Researcher: The target is an ATP-cone domain-containing protein from Litoribrevibacter: MNRTYKLIAEQGLPKFFLDGAQKYPFDAEKIFQDFYMLGKETREFKGRDASDLTNKALAIISSHKQQDAVGRSDVHNIITDLLYMCGYAKAAIFVKQRQQLQS

The starting nanobody is: QVQLVESGGGLVQAGGSLRLSCAASGYISSSMIFGWYRQAPGKERELVAGIYWSGGGTYYADSVKGRFTISRDNAKNTVYLQMNSLKPEDTAVYYCAAFDRSRGGEAYWGQGTQVTVSS

Predicted starting complex, target first:
């Protein structure tokens, strides 16, 4: 039942994901699954790396939160930025291109 | 298009403090993210702290949280790393890097500055 990553509980995660005017429950597992799939698709990193990336992303998200919420575009940018900063260029480009097609 | 020069490294006793500077010259995009990285002998380079040039927040590796503070001075085109409560394990070459999100994450690296923490 436990994930392959460990959440850092003391960091104070937001309660909500903000998409326009709508609030949805924040879901750290979805962030982990996104990193996990990116690593597999690009062959750039594995499950432990995806766990480390998730913990890094959660730390940044916790510093960006406003009124216990974090915006969709902020999360996307945080994911992309971390991938670049950690040297996972293929994954970063994939996420960036995915966003451009949606916007 | 951006050149980065680190300074402020040196020899310091455990428990001491140092402030690193990363002076950027050339065009600095509002889309840039700056990071401090370090590499100890025989180890891989690791991300220590990150900061957005405009807006956004900061990031810290768990090993430096509460001891290191990243900051910026946009008027001086400079990013800083204040390192307090230094430990021998912090001994490494420290690198500044900038990533331009508007140009596909194009990266610019400094030459590095040595930090040595003696016991």
């Amino acid at each position: 039942m436990n994930r392959t990553y460990k959440l850092i509980a003391e960091q104070g995660l937001p309660k909500f994901f903000l998409d326009g005017a709508q609030k949805y429950p924040f879901d750290a597992e979805k962030i982990f699954q996104d990193f996990y799939m990116l690593g597999k698709e690009t062959r750039e990193f594995k499950g432990r790396d995806a766990s480390d990336l998730t913990n890094k992303a959660l730390a940044i998200i916790s510093s960006h939160k406003q009124q216990d919420a974090v915006g969709r575009s902020d999360v996307h940018n945080i994911i992309t930025d971390l991938l670049y900063m950690c040297g996972y260029a293929k994954a970063a480009i994939f996420v960036k291109q995915r966003q451009q097609l949606q916007s | 298009q951006v050149q980065l020069v680190e300074s402020g490294g040196g020899l310091v006793q455990a428990g001491g403090s140092l402030r690193l500077s990363c002076a950027a010259s050339g065009y600095i995009s509002s889309s840039m993210i700056f990071g401090w990285y370090r590499q100890a002998p025989g180890k891989e380079r690791e991300l220590v702290a990150g900061i957005y040039w405009s807006g956004g927040g900061t990031y810290y590796a768990d090993s430096v949280k509460g001891r290191f503070t990243i900051s910026r001075d946009n008027a001086k085109n400079t990013v800083y790393l204040q390192m307090n409560s230094l430990k021998p394990e912090d001994t490494a070459v420290y690198y500044c890097a900038a990533f331009d999100r508007s140009r596909g994450g194009e990266a610019y690296w400094g030459q590095g500055t040595q930090v040595t923490v003696s016991s």

Modeller: All structures and effects on binding here come from computer prediction, not laboratory measurement.

Researcher: Numbering each chain sequentially, is the nanobody with valine in place of Ile33, in CDR1, a stronger binder?

Modeller: No, it is predicted to be weaker. Valine is one carbon smaller, but neither design settles reliably on the target, so contacts cannot explain the difference. The starting design remains the reference, the best so far, on which each trial builds.

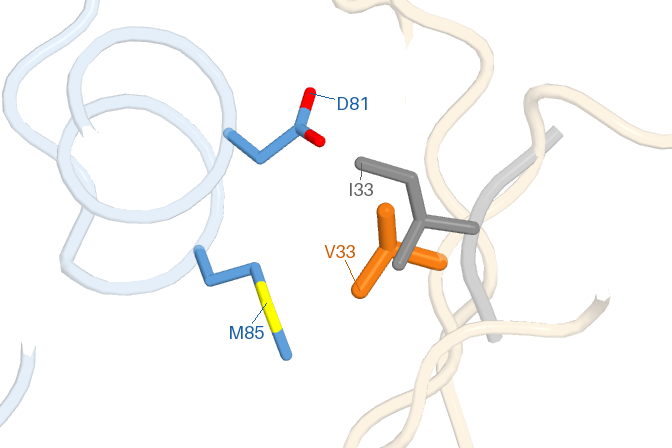
Valine in place of Ile33 near target Asp81 and Met85, with the old side chain gray, the new one orange and target residues blue. Dashes in these pictures mark polar contacts in a single prediction; the text counts only contacts that most of the models share.

Researcher: Is the binder improved by serine in place of Gly55 and alanine in place of Thr58, both in CDR2?

Modeller: It appears so; predicted binding improves. The binder now has a well-defined position, where Ser55 hydrogen-bonds to target His64 and Ala58 grazes target Ala59, Ile60 and Ser63. The added hydroxyl may anchor the loop, or the smaller alanine may let it sit closer. Both edits enter the reference.

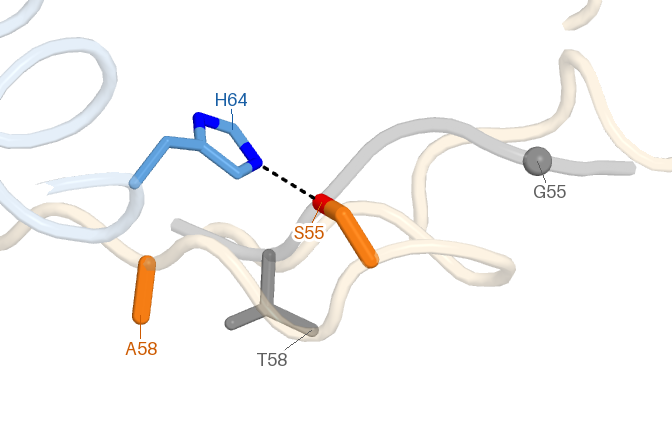
Serine in place of Gly55 and alanine in place of Thr58, with target His64.

Researcher: Does aspartate in place of Ile33 strengthen the binder's hold?

Modeller: No, predicted binding gets far weaker. Ile33 rests against target Asp81 and Met85, whereas the variant cannot be placed with confidence. Aspartate probably repels Asp81 and makes a poor neighbour for the nonpolar methionine.

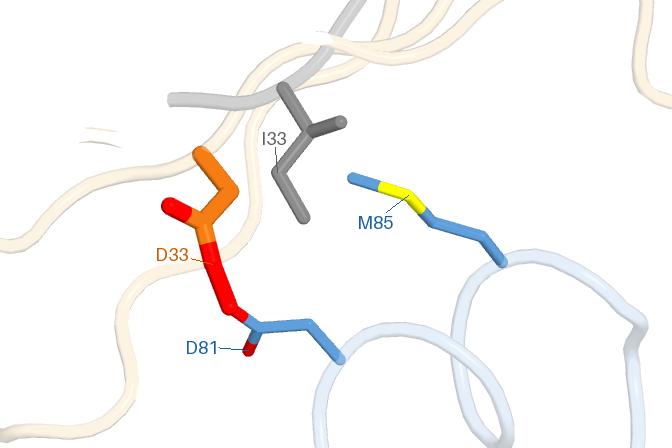
Aspartate in place of Ile33, with target Asp81 and Met85.

Researcher: With threonine back in place of Ala58, and leucine in place of Phe99 in CDR3, does the binder hold on any differently?

Modeller: Yes, it is predicted to lose much of its hold. Phe99 lies against target Met85 in the reference, but the variant has no clear placement. Leucine may cover the methionine less well than a flat ring, or threonine may crowd the target around Ile60.

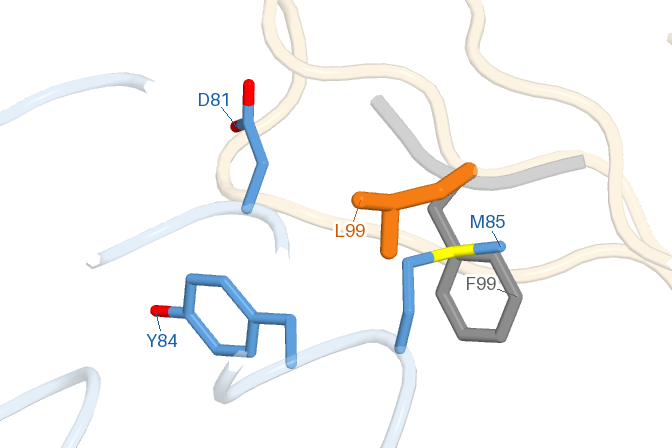
Leucine in place of Phe99, with target Asp81, Tyr84 and Met85.

Researcher: Is the variant with serine in place of Gly35, in CDR1, a stronger binder?

Modeller: No, it is modelled as far weaker. Gly35 just reaches target Met85, and with serine the binder's position becomes uncertain. Glycine has no side chain, so even this small addition may overfill the space.

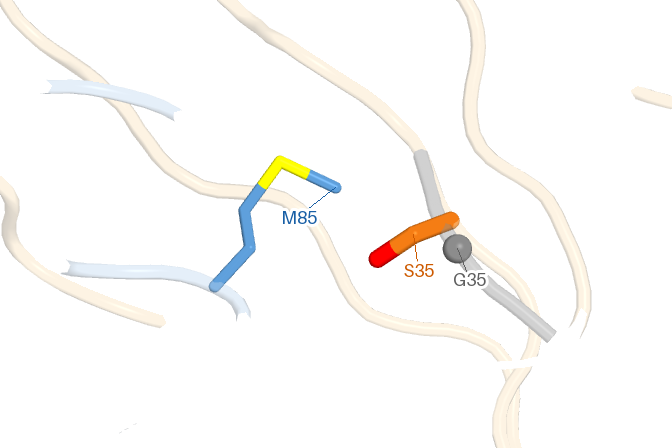
Serine in place of Gly35, with target Met85.

Researcher: Is the binder improved by phenylalanine in place of Tyr52 and glutamine in place of Gly57, in CDR2?

Modeller: It appears not; computed binding worsens sharply. Tyr52 sits against target Ile60 and Asp81, hydrogen-bonding to the latter, while Gly57 skims target Ser63. The variant finds no dependable fit. Phenylalanine lacks the hydroxyl for that bond, and glutamine adds bulk near the target helix; either could be responsible.

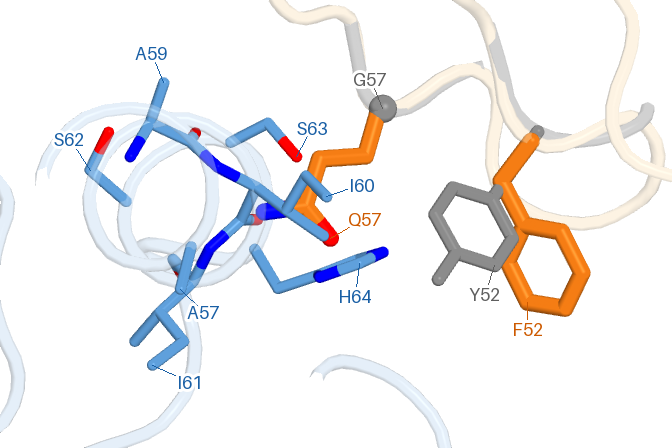
Phenylalanine in place of Tyr52 and glutamine in place of Gly57, overlaid on the reference pose near target Ile60, Ser63 and His64.

Researcher: Do isoleucine in place of Gly35 and asparagine in place of CDR3's Arg101 strengthen binding?

Modeller: No, binding is expected to get much weaker. Arg101 lies along target Asn77 and forms a salt bridge with target Asp81, which short, neutral asparagine cannot reproduce. Isoleucine may also crowd target Met85. With no reliable arrangement for the variant, both explanations remain inferences.

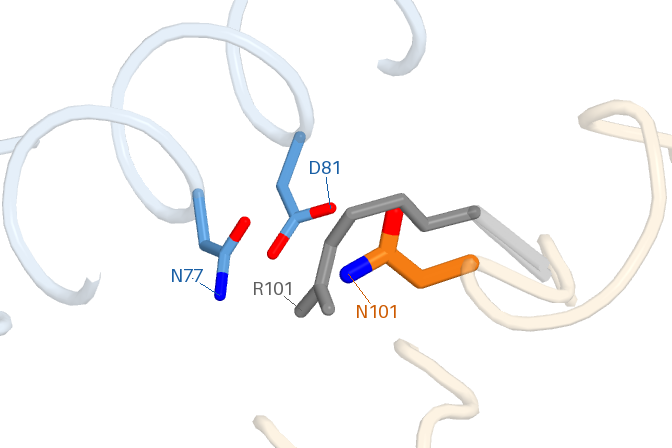
Asparagine in place of Arg101, overlaid on the reference pose near target Asn77 and Asp81.

Researcher: If we put histidine in place of both Tyr52 and Tyr59, in CDR2, does the hold change?

Modeller: Yes, the modelled hold loosens greatly. Tyr59 nestles among target Lys56, Ile60, Leu82 and Met85, a largely nonpolar patch, and the variant's placement is unresolved. Smaller, more polar histidine may fill that patch poorly, or fail to replace Tyr52's bond to target Asp81.

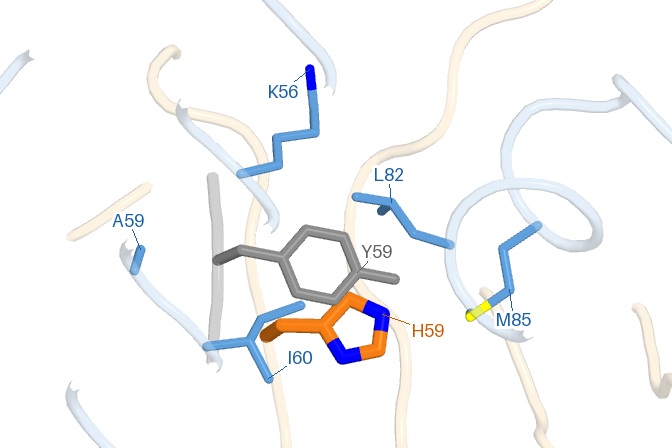
Histidine in place of Tyr59, with target Lys56, Ile60, Leu82 and Met85.

Researcher: Is the variant with tyrosine in place of Arg101 and leucine in place of Gly104, in CDR3, a stronger binder?

Modeller: No, it is predicted to be much weaker. The reference has Arg101's salt bridge and a backbone hydrogen bond from Gly104 to target Tyr84; the variant yields no trustworthy contacts. Tyrosine removes the positive charge, and leucine may restrict a loop shape that glycine allows.

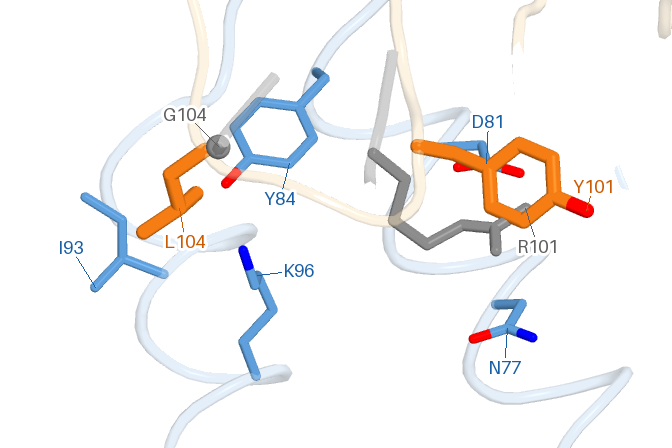
Tyrosine in place of Arg101 and leucine in place of Gly104, overlaid on the reference pose near target Asn77, Asp81 and Tyr84.

Researcher: Is the binder improved by isoleucine in place of Ala107, in CDR3?

Modeller: It appears so, and the predicted gain is large. Ala107 has no consistent target contact, while isoleucine brushes target Tyr84. Elsewhere, Tyr52 gains packing against target His64 and Phe99 against target Asp81, though Gly104 loses its bond to Tyr84. So light a touch hardly explains the gain alone; the larger side chain may help seat CDR3. This becomes the reference.

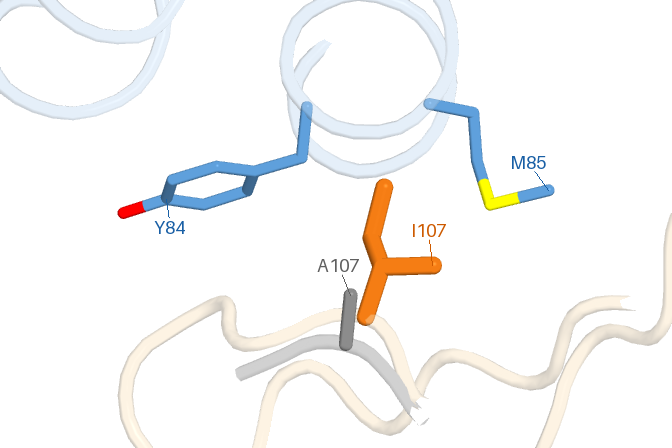
Isoleucine in place of Ala107, with target Tyr84 and Met85.

Researcher: Do histidine in place of Tyr52 and leucine in place of CDR3's Gly105 strengthen the hold?

Modeller: No, computed binding gets far weaker. Tyr52 spans target Ile60, His64 and Asp81, and Gly105 lightly meets target Tyr84. The variant has no settled position. Histidine may fall short of Asp81, or leucine may not fit beside Tyr84.

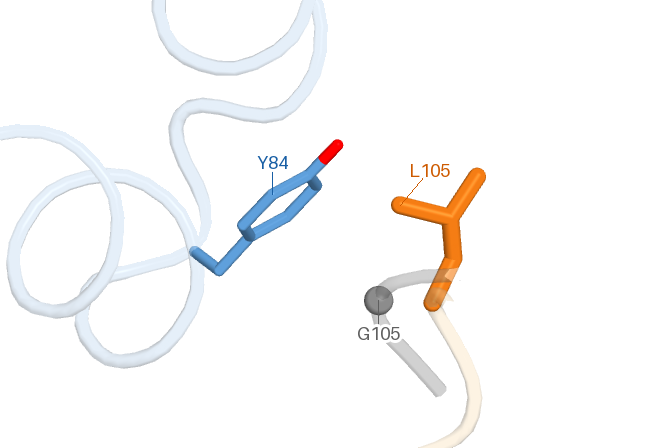
Leucine in place of Gly105, overlaid on the reference pose near target Tyr84.

Researcher: If we put aspartate in place of Tyr59, does the binder hold on any differently?

Modeller: Yes, it loses much of its predicted hold. Tyr59 covers target Lys56, Ile60 and Leu82, and with aspartate no convincing complex emerges. This single edit suggests that the patch needs a broad, uncharged surface, which any attraction to Lys56 cannot replace.

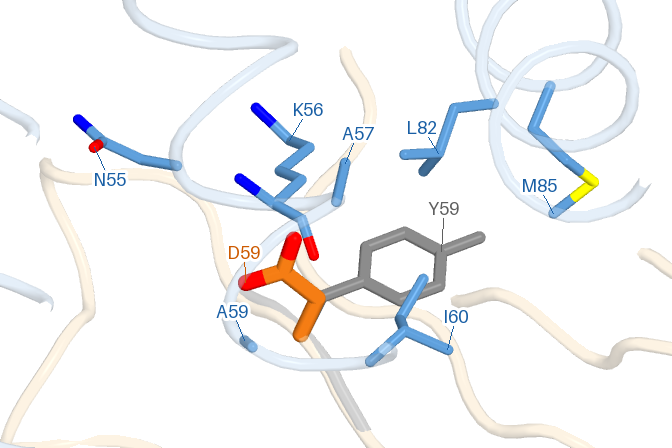
Aspartate in place of Tyr59, overlaid on the reference pose near target Lys56, Ile60 and Leu82.

Researcher: Is the variant with alanine in place of Gly35 and histidine in place of Tyr52 a stronger binder?

Modeller: No, it is expected to be far weaker, and where it sits is unclear. Alanine adds a methyl group near target Met85, while histidine replaces the ring that bonds to target Asp81. The result fits tight spacing at position 35, a need for tyrosine at 52, or both.

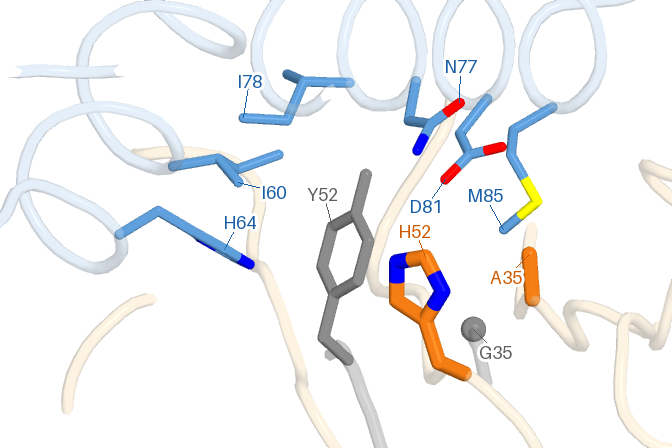
Alanine in place of Gly35 and histidine in place of Tyr52, with target Ile60, His64, Asp81 and Met85.

Researcher: Is the binder improved by lysine in place of Tyr52 and arginine in place of Tyr59?

Modeller: It appears not; modelled binding worsens greatly. Both tyrosines press against target Ile60, and the variant lacks a credible placement. Lysine could in principle pair with target Asp81, but flexible, charged chains probably substitute poorly for rings on this surface.

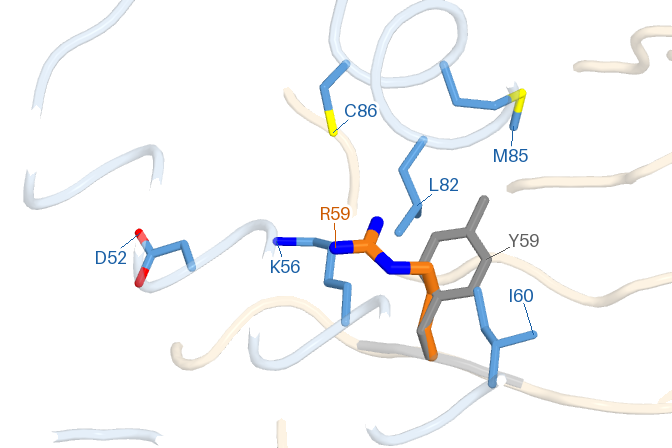
Arginine in place of Tyr59, overlaid on the reference pose near target Lys56, Ile60 and Leu82.

Researcher: Do glutamate in place of Tyr52 and lysine in place of Arg101 strengthen binding?

Modeller: No, predicted binding gets much weaker. The binder shifts, and both positions leave target Asp81: Glu52 only grazes target Met85, and Lys101 lies against target Cys86. Ser55's bond to target His64 also goes, as does a like-charge approach between binder Asp62 and target Asp52. Asp81 may repel the glutamate, and keeping a positive charge at 101 does not preserve the salt bridge here.

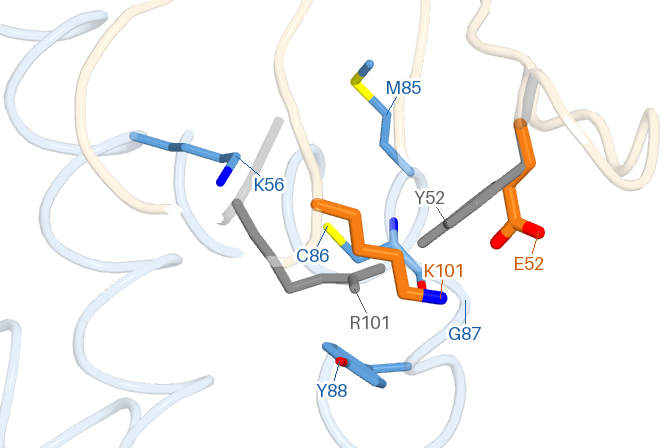
Glutamate in place of Tyr52 and lysine in place of Arg101, with the reference overlaid on the new pose near target Met85 and Cys86.

Researcher: With leucine in place of Ser31 and valine in place of Ile33, both in CDR1, does the binder hold on any differently?

Modeller: Yes, it is predicted to hold on better. Position 31 makes no lasting target contact with either residue, and Val33 meets target Asp81 and Met85 as isoleucine does, so contacts do not explain the gain. Valine alone fares worse in the starting design, but that background differs, so neither edit can take the credit. Both enter the reference.

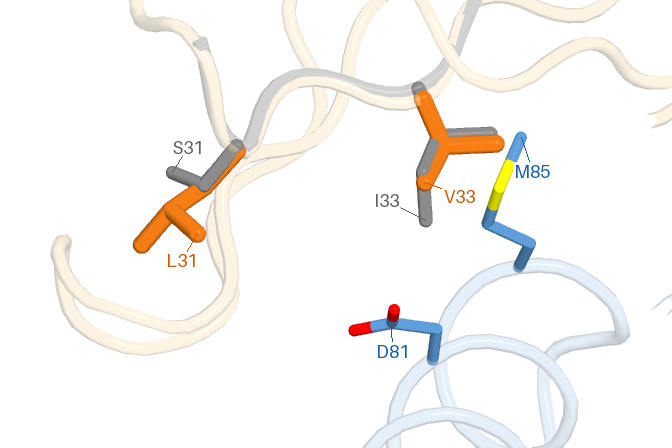
Leucine in place of Ser31 and valine in place of Ile33, with target Asp81 and Met85.

Researcher: Which design is best overall?

Modeller: The one carrying Leu31, Val33, Ser55, Ala58 and Ile107, which has a confidently modelled interface and far better predicted binding than the start: QVQLVESGGGLVQAGGSLRLSCAASGYISSLMVFGWYRQAPGKERELVAGIYWSSGGAYYADSVKGRFTISRDNAKNTVYLQMNSLKPEDTAVYYCAAFDRSRGGEIYWGQGTQVTVSS

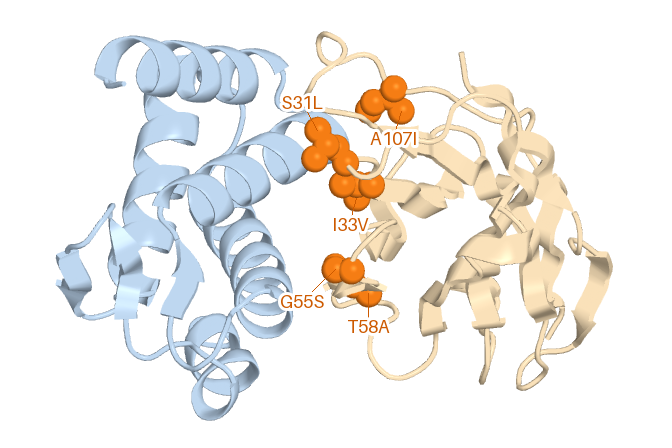
The whole final complex, with the target pale blue, the binder pale orange and side chains that differ from the start as orange spheres.

Researcher: What does this target want from a binder?

Modeller: The predictions favor nonpolar cover for its helical face, with polar partners at specific points. Target Met85 is surrounded by binder Val33, Phe99 and the framework residues Leu47 and Tyr37, the last also hydrogen-bonding to its backbone. Binder Tyr59 supplies a ring over target Lys56, Ile60 and Leu82. Target Asp81 takes a hydrogen bond from Tyr52 and a salt bridge from Arg101, which also bonds to target Asn77 and Lys96. The favored design also has a small polar residue at 55 for target His64, a small one at 58 and a larger hydrophobic one at 107.

The predictions argue against negative charge at binder positions 33 and 59, and against adding a side chain at 35. They also favor keeping Tyr52, Phe99, Arg101 and the glycines at 57, 104 and 105, although that evidence comes only from paired edits.